Designing a minibinder for C-type lectin lectoxin-Thr1-like

The target is C-type lectin lectoxin-Thr1-like, from Colubroidea: MQRFLFLNFGLLVVALSLSGAKGCCPQEWFSRGAFCYKVFEEAKTWEEAEKYCKKYKHGCHLACLDDKEELEDMAVHISQKFHVDNIWIGLSRPSQEENWKWGDGSKLSYTSWKSGKPNNKQKNKNCVELWAESGYKNWNNEECASLRPFFCQCLF

The starting binder is: MSAEEERQARLAYYLFQRKLLRGIYGVLRDEIEDAAEESGGDSEEARRALVALFRLHQSLHKLIQEKIEEVEAE

Predicted starting complex, target first:
Amino acid sequence: MQRFLFLNFGLLVVALSLSGAKGCCPQEWFSRGAFCYKVFEEAKTWEEAEKYCKKYKHGCHLACLDDKEELEDMAVHISQKFHVDNIWIGLSRPSQEENWKWGDGSKLSYTSWKSGKPNNKQKNKNCVELWAESGYKNWNNEECASLRPFFCQCLF
Amino acid sequence: MSAEEERQARLAYYLFQRKLLRGIYGVLRDEIEDAAEESGGDSEEARRALVALFRLHQSLHKLIQEKIEEVEAE
Repeated sequence: MQRFLFLNFGLLVVALSLSGAKGCCPQEWFSRGAFCYKVFEEAKTWEEAEKYCKKYKHGCHLACLDDKEELEDMAVHISQKFHVDNIWIGLSRPSQEENWKWGDGSKLSYTSWKSGKPNNKQKNKNCVELWAESGYKNWNNEECASLRPFFCQCLF
Repeated sequence: MSAEEERQARLAYYLFQRKLLRGIYGVLRDEIEDAAEESGGDSEEARRALVALFRLHQSLHKLIQEKIEEVEAE
């Protein structure tokens, strides 16, 4: 009990400090709230893309877009500046029989699937991308070994 | 403020908390993993810390997610 309350207080102090910090993102990064976002156009597999994001800085990973307003803001930003293929995000599953999860292990709640997706007729489509033809508003499941540009998110 | 405006403000607050919790978890996990690799990659203390951090994150995420679902069901 006491250790849980202490950890909660510590997380609250860090959160309050971050919420008061200026959102100074690096050049070419898009700022939203306490986070910075960037599309990387060099195509990678989903796993390589996740590793690339994580190596950039502690707290970086493929973008977790589980909020409707956030997804809509990102779609507008991407559509205005980029016209590349579908873009990897941080949603995946280990196999067709398992549940979709974000990179922190959290369960899927908000969804924005393209009509008819996820498609369960084809094996190994266990990674998720933003669908370019929807203006990046909808999700498509795809083979994780496919090469795609990717969308990193960092807490700065 | 109307009841719907208040509801939307509460929802935005919990969504912000969930997002921030995920960000903090990622930073702490990466720092612990990095420190463990520099120390030879198999520290028992680092492994226990990662398990404790993950369990704390799951517990807090569940609490926040329950609040989000309560507000959405109103």

The structures here are computed rather than measured, so every effect on binding is a prediction.

1. Binder V27, in the first helix, rests against target G59 and L155. What follows from mutating V to W at position 27? Result: Predicted binding is reduced. Tryptophan lies against target H58 and G59 but loses L155, suggesting that its ring is too bulky to sit where valine does. The starting sequence remains the working design.

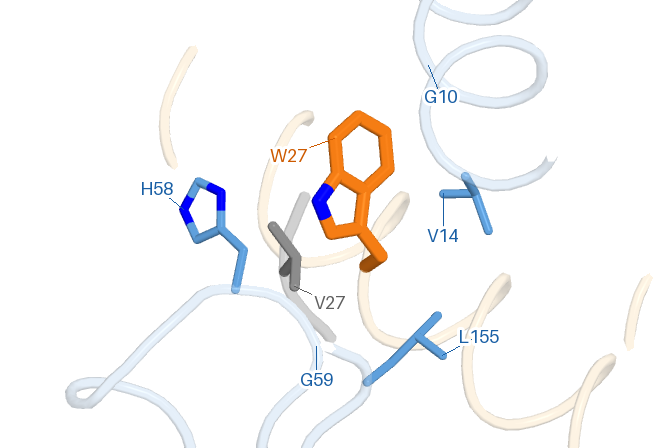
V to W at position 27, near target H58, G59 and L155, with the old side chain gray, the new one orange and target residues blue. These views use one predicted model apiece and draw its polar contacts as dashes; some don't hold up in repeat predictions, and the text doesn't count them.

2. In the second helix, binder H57 lies against target D104 and hydrogen-bonds to it. How does H to F at position 57 fare? Result: It comes out behind in the prediction and is dropped. Phenylalanine only grazes target S106, the binder shifts, and its Y25 loses contact with D104. The aspartate probably needs a hydrogen-bond donor, which a phenyl ring lacks.

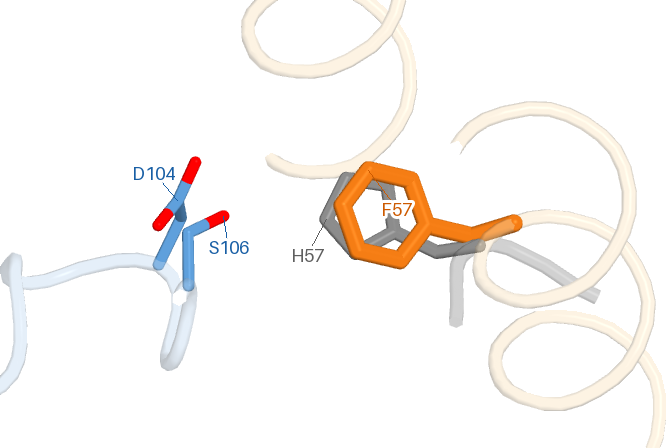
H to F at position 57, with target D104 and S106.

3. Binder D30 touches target H58 and hydrogen-bonds to the backbone of G59. What does D to N at position 30 do? Result: The mutation is predicted to be deleterious and is set aside. Asparagine keeps H58 but bonds to the target's K54 backbone instead. Despite new salt bridges elsewhere, an acid may better suit this lysine-bearing stretch of the target.

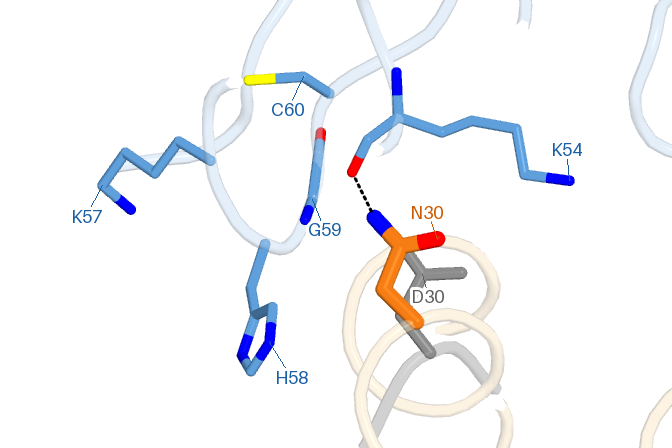
D to N at position 30, with target K54, H58 and G59.

4. Next door, binder E31 also leans on target H58. What happens with E to Q at position 31? Result: Predicted binding is improved, and this candidate becomes the working design. Glutamine keeps the contact, and binder V27 now reaches H58 too. Removing a charge that forms no salt bridge with the target may make close packing easier.

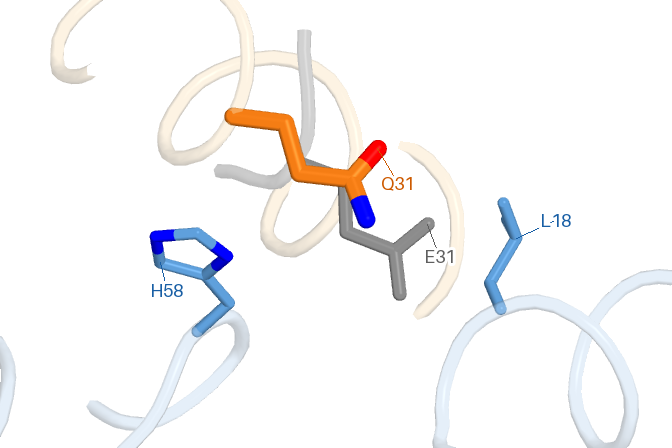
E to Q at position 31, with target L18 and H58.

5. Binder R22 forms salt bridges with target D66 and D104, hydrogen-bonds to S106 and lies against C64. What is the effect of R to F at position 22? Result: The candidate falls far behind in the prediction and is discarded. No reliable binding arrangement emerges. Phenylalanine can neither balance the acids nor donate hydrogen bonds, so a central anchor is probably lost.

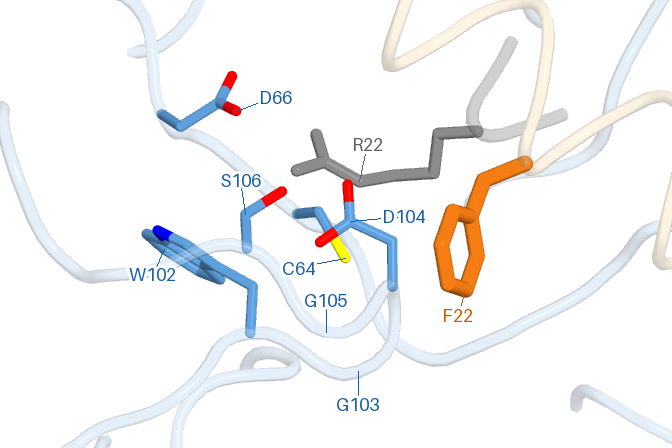
R to F at position 22, with target C64, D66, D104 and S106.

6. Binder Q17 hydrogen-bonds to N8 and touches L11 in the target's N-terminal helix. Where does Q to R at position 17 lead? Result: Predicted binding is reduced, so glutamine stays. Arginine finds no lasting contact. A positive charge may be poorly suited to this largely hydrophobic helix.

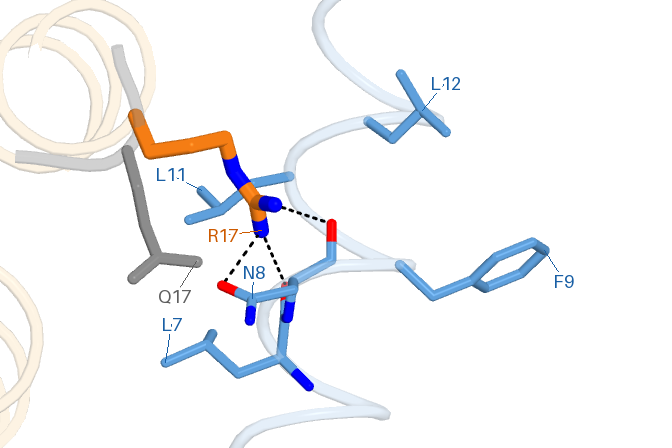
Q to R at position 17, with target N8 and L11.

7. Binder L28 sits against target L18. How about L to M at position 28? Result: The prediction puts it behind, and leucine is retained. Methionine makes no stable contact and the binder moves, parting its I24 from target V14 and its V27 from H58. Branched leucine may hold this hydrophobic patch together better than a flexible chain does.

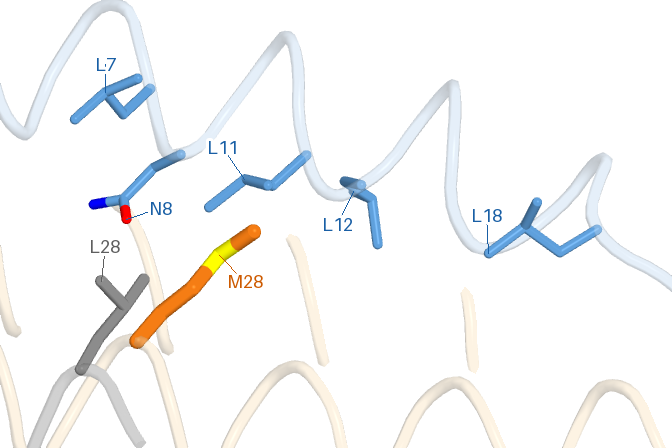
L to M at position 28, with target L11, L12 and L18.

8. Binder Q8, early in the first helix, has no persistent contact with the target. What comes of Q to R at position 8? Result: The mutation is predicted to be roughly neutral and is not adopted. Arginine makes no lasting contact either, so its charge presumably has little to act on.

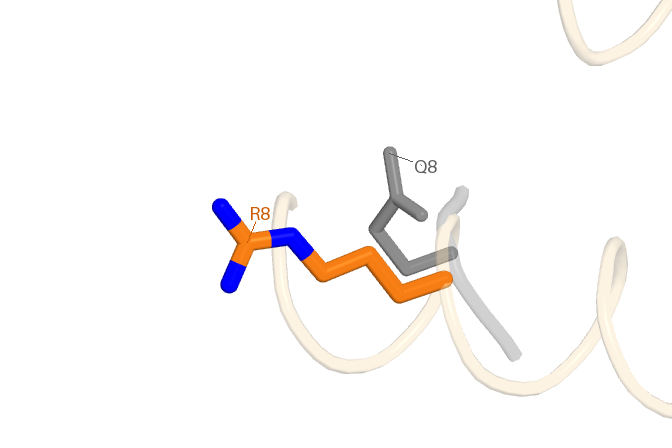
Q to R at position 8, with no target residue close enough to draw.

9. Binder H61, in the second helix, rests on target S106. What does H to Q at position 61 bring? Result: Predicted binding is reduced, and histidine stays. Glutamine merely brushes S106, the binder shifts, and its R22 loses contact with target C64. The flat ring may provide support that a flexible amide cannot.

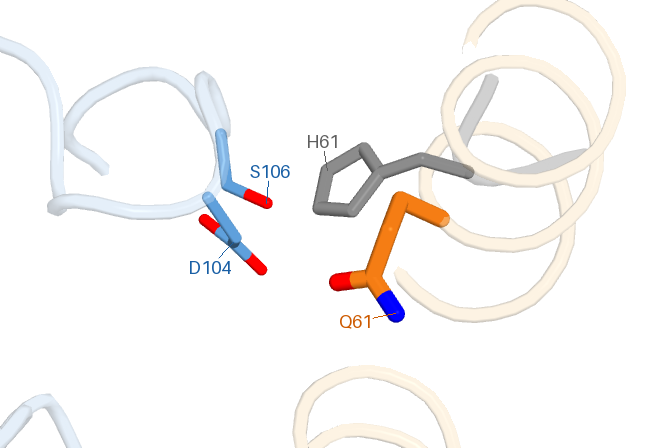
H to Q at position 61, with target D104 and S106.

10. Binder H57 still hydrogen-bonds to target D104. How does H to F at position 57 behave with Q31 present? Result: It is again predicted to be deleterious and is dropped. Phenylalanine holds no stable contact, and as the binder moves, its R22, I24 and Y25 each lose one. The missing hydrogen bond remains the likely cause.

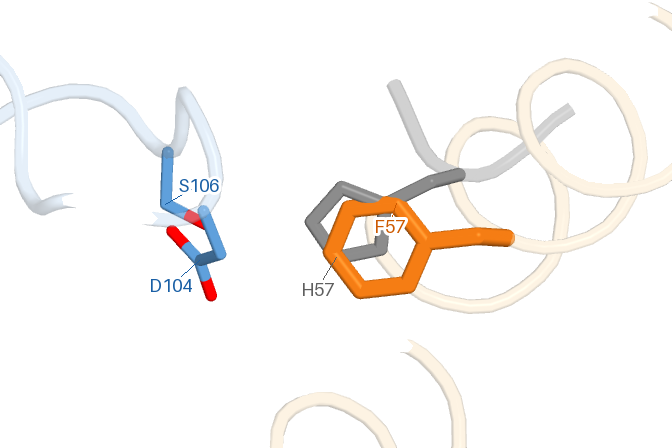
H to F at position 57, with target D104 and S106.

11. Binder Y13 lightly touches target F4, L5 and N8. What follows from Y to G at position 13? Result: The candidate comes out behind in the prediction, so tyrosine remains. Glycine loses these contacts and also tends to destabilize helices; either effect could contribute.

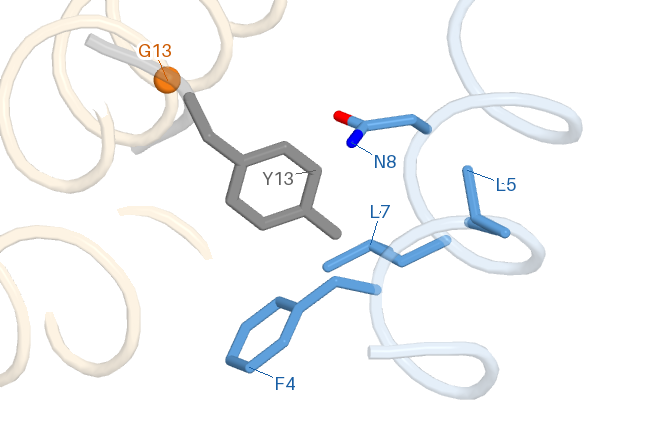
Y to G at position 13, with target F4, L5 and N8.

12. Binder G26 just grazes target G59. What happens with G to M at position 26? Result: The mutation is predicted to be beneficial and joins Q31 in the working design. Methionine lies against target G59, H61, G103 and D104, and binder D30 gains a salt bridge to target K54. Filling this space, perhaps while steadying the helix, appears to outweigh the hydrogen bonds that binder K19 loses to target C64 and Q153.

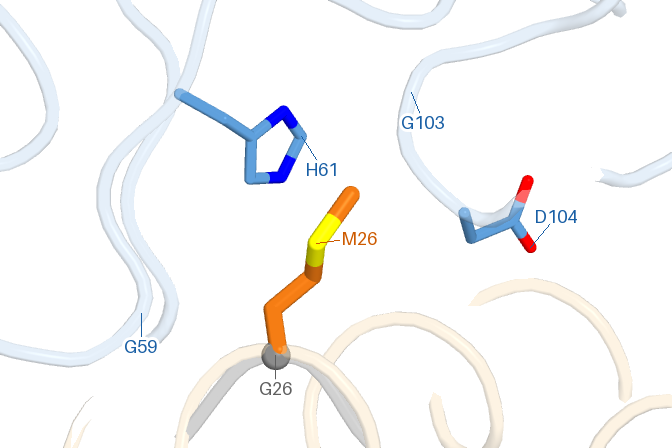
G to M at position 26, with target G59, H61, G103 and D104.

13. Binder R18 forms a salt bridge with target D66 and hydrogen-bonds to its backbone. How does R to Q at position 18 fare? Result: Predicted binding is sharply reduced, and arginine stays. Glutamine has no lasting contact, the binder shifts, and its Y13 loses target F4 and N8. Binder K19 picks up a salt bridge to D66, but this apparently cannot replace arginine's reach and double attachment.

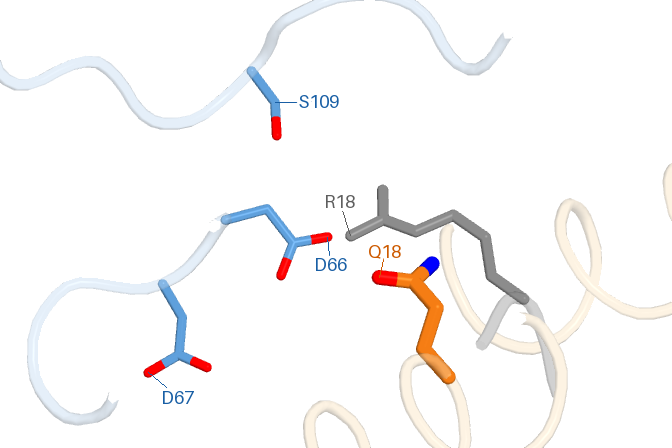
R to Q at position 18, with target D66, D67 and S109.

14. Binder Q17 still contacts target N8 and L11. What does Q to L at position 17 do? Result: Predicted binding is essentially unchanged, and the mutation is not kept. Leucine, like arginine, loses these contacts, so their loss alone does not explain the earlier setback. Arginine's charge or length may be responsible, though the two were tried in different working designs.

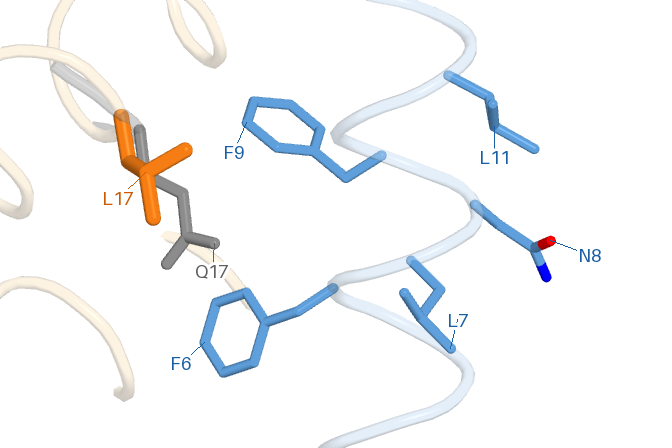
Q to L at position 17, with target N8 and L11.

15. Binder E6, near the N terminus, makes no regular contact with the target. What is the effect of E to D at position 6? Result: It comes out about level in the prediction, and glutamate stays. Aspartate has no steady partner either, so shortening the acid probably matters little.

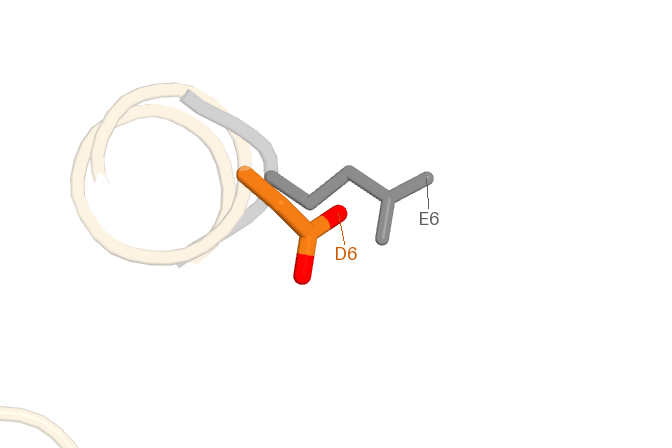
E to D at position 6, with no target residue close enough to draw.

16. Binder H57 bonds to target D104, which binder M26 now touches too. What does H to F at position 57 do here? Result: It is predicted to be strongly deleterious and is discarded. Phenylalanine only skims target D104 and S106, and the shifted binder loses Y13's contacts with target F4 and N8. The added packing seems no substitute for histidine's hydrogen bond.

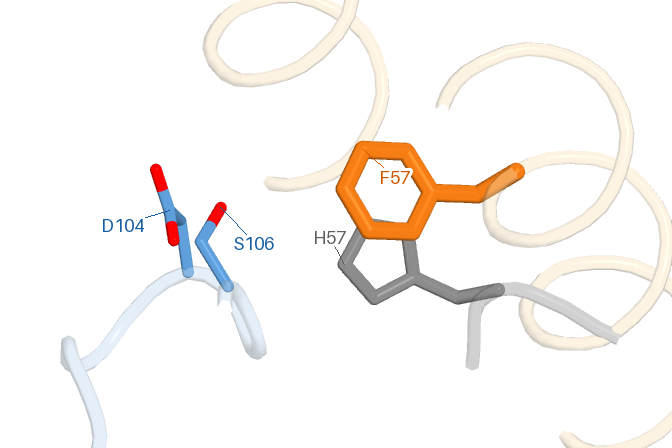
H to F at position 57, with target D104 and S106.

17. Binder H61 still rests on target S106. Where does H to E at position 61 lead? Result: The prediction places it far behind, so histidine remains. Glutamate scarcely reaches S106, while binder R18, K19 and R22 each lose a contact. As with glutamine, the ring's support is gone, and repulsion from nearby target D104 may add to the cost.

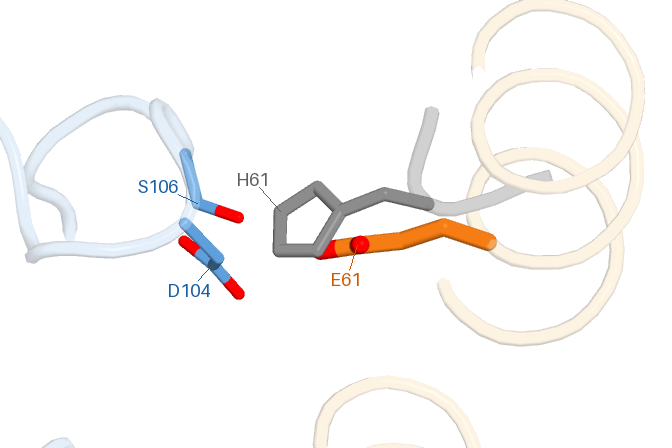
H to E at position 61, with target D104 and S106.

The best design carries E to Q at position 31 and G to M at position 26. Its predicted binding is greatly improved over the start, and its interface is modeled with confidence.

Its sequence is: MSAEEERQARLAYYLFQRKLLRGIYMVLRDQIEDAAEESGGDSEEARRALVALFRLHQSLHKLIQEKIEEVEAE

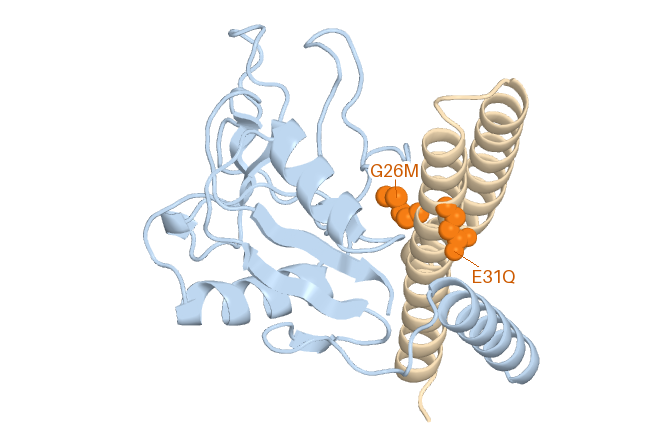
The final complex, with the target pale blue, the binder pale orange and the mutated side chains Q31 and M26 as orange spheres.

What does this target want from a binder? The predictions favor arginines at binder positions 18 and 22 against the target's acidic loops, both engaging D66 and R22 also reaching D104. They favor histidines alongside, at 57 to hydrogen-bond with target D104 and at 61 to rest on S106.

They also favor hydrophobic side chains of fitting size on the binder: methionine at 26 between the target's G59 and G103 loops, valine at 27 against target L155, and leucine at 28 against target L18. Binder Y13 lines the target's N-terminal helix, as do L20, L21 and I24, which were not varied. Beside target H58, the preference is for an acid at binder position 30 and a neutral amide at 31. Binder positions 6 and 8 tolerate the mutations tried, and 17 tolerates leucine.

The predictions argue against stripping the binder's anchoring arginines of charge, or placing phenylalanine at 57, glutamine or especially glutamate at 61, tryptophan at 27, methionine at 28, arginine at 17 or glycine at 13.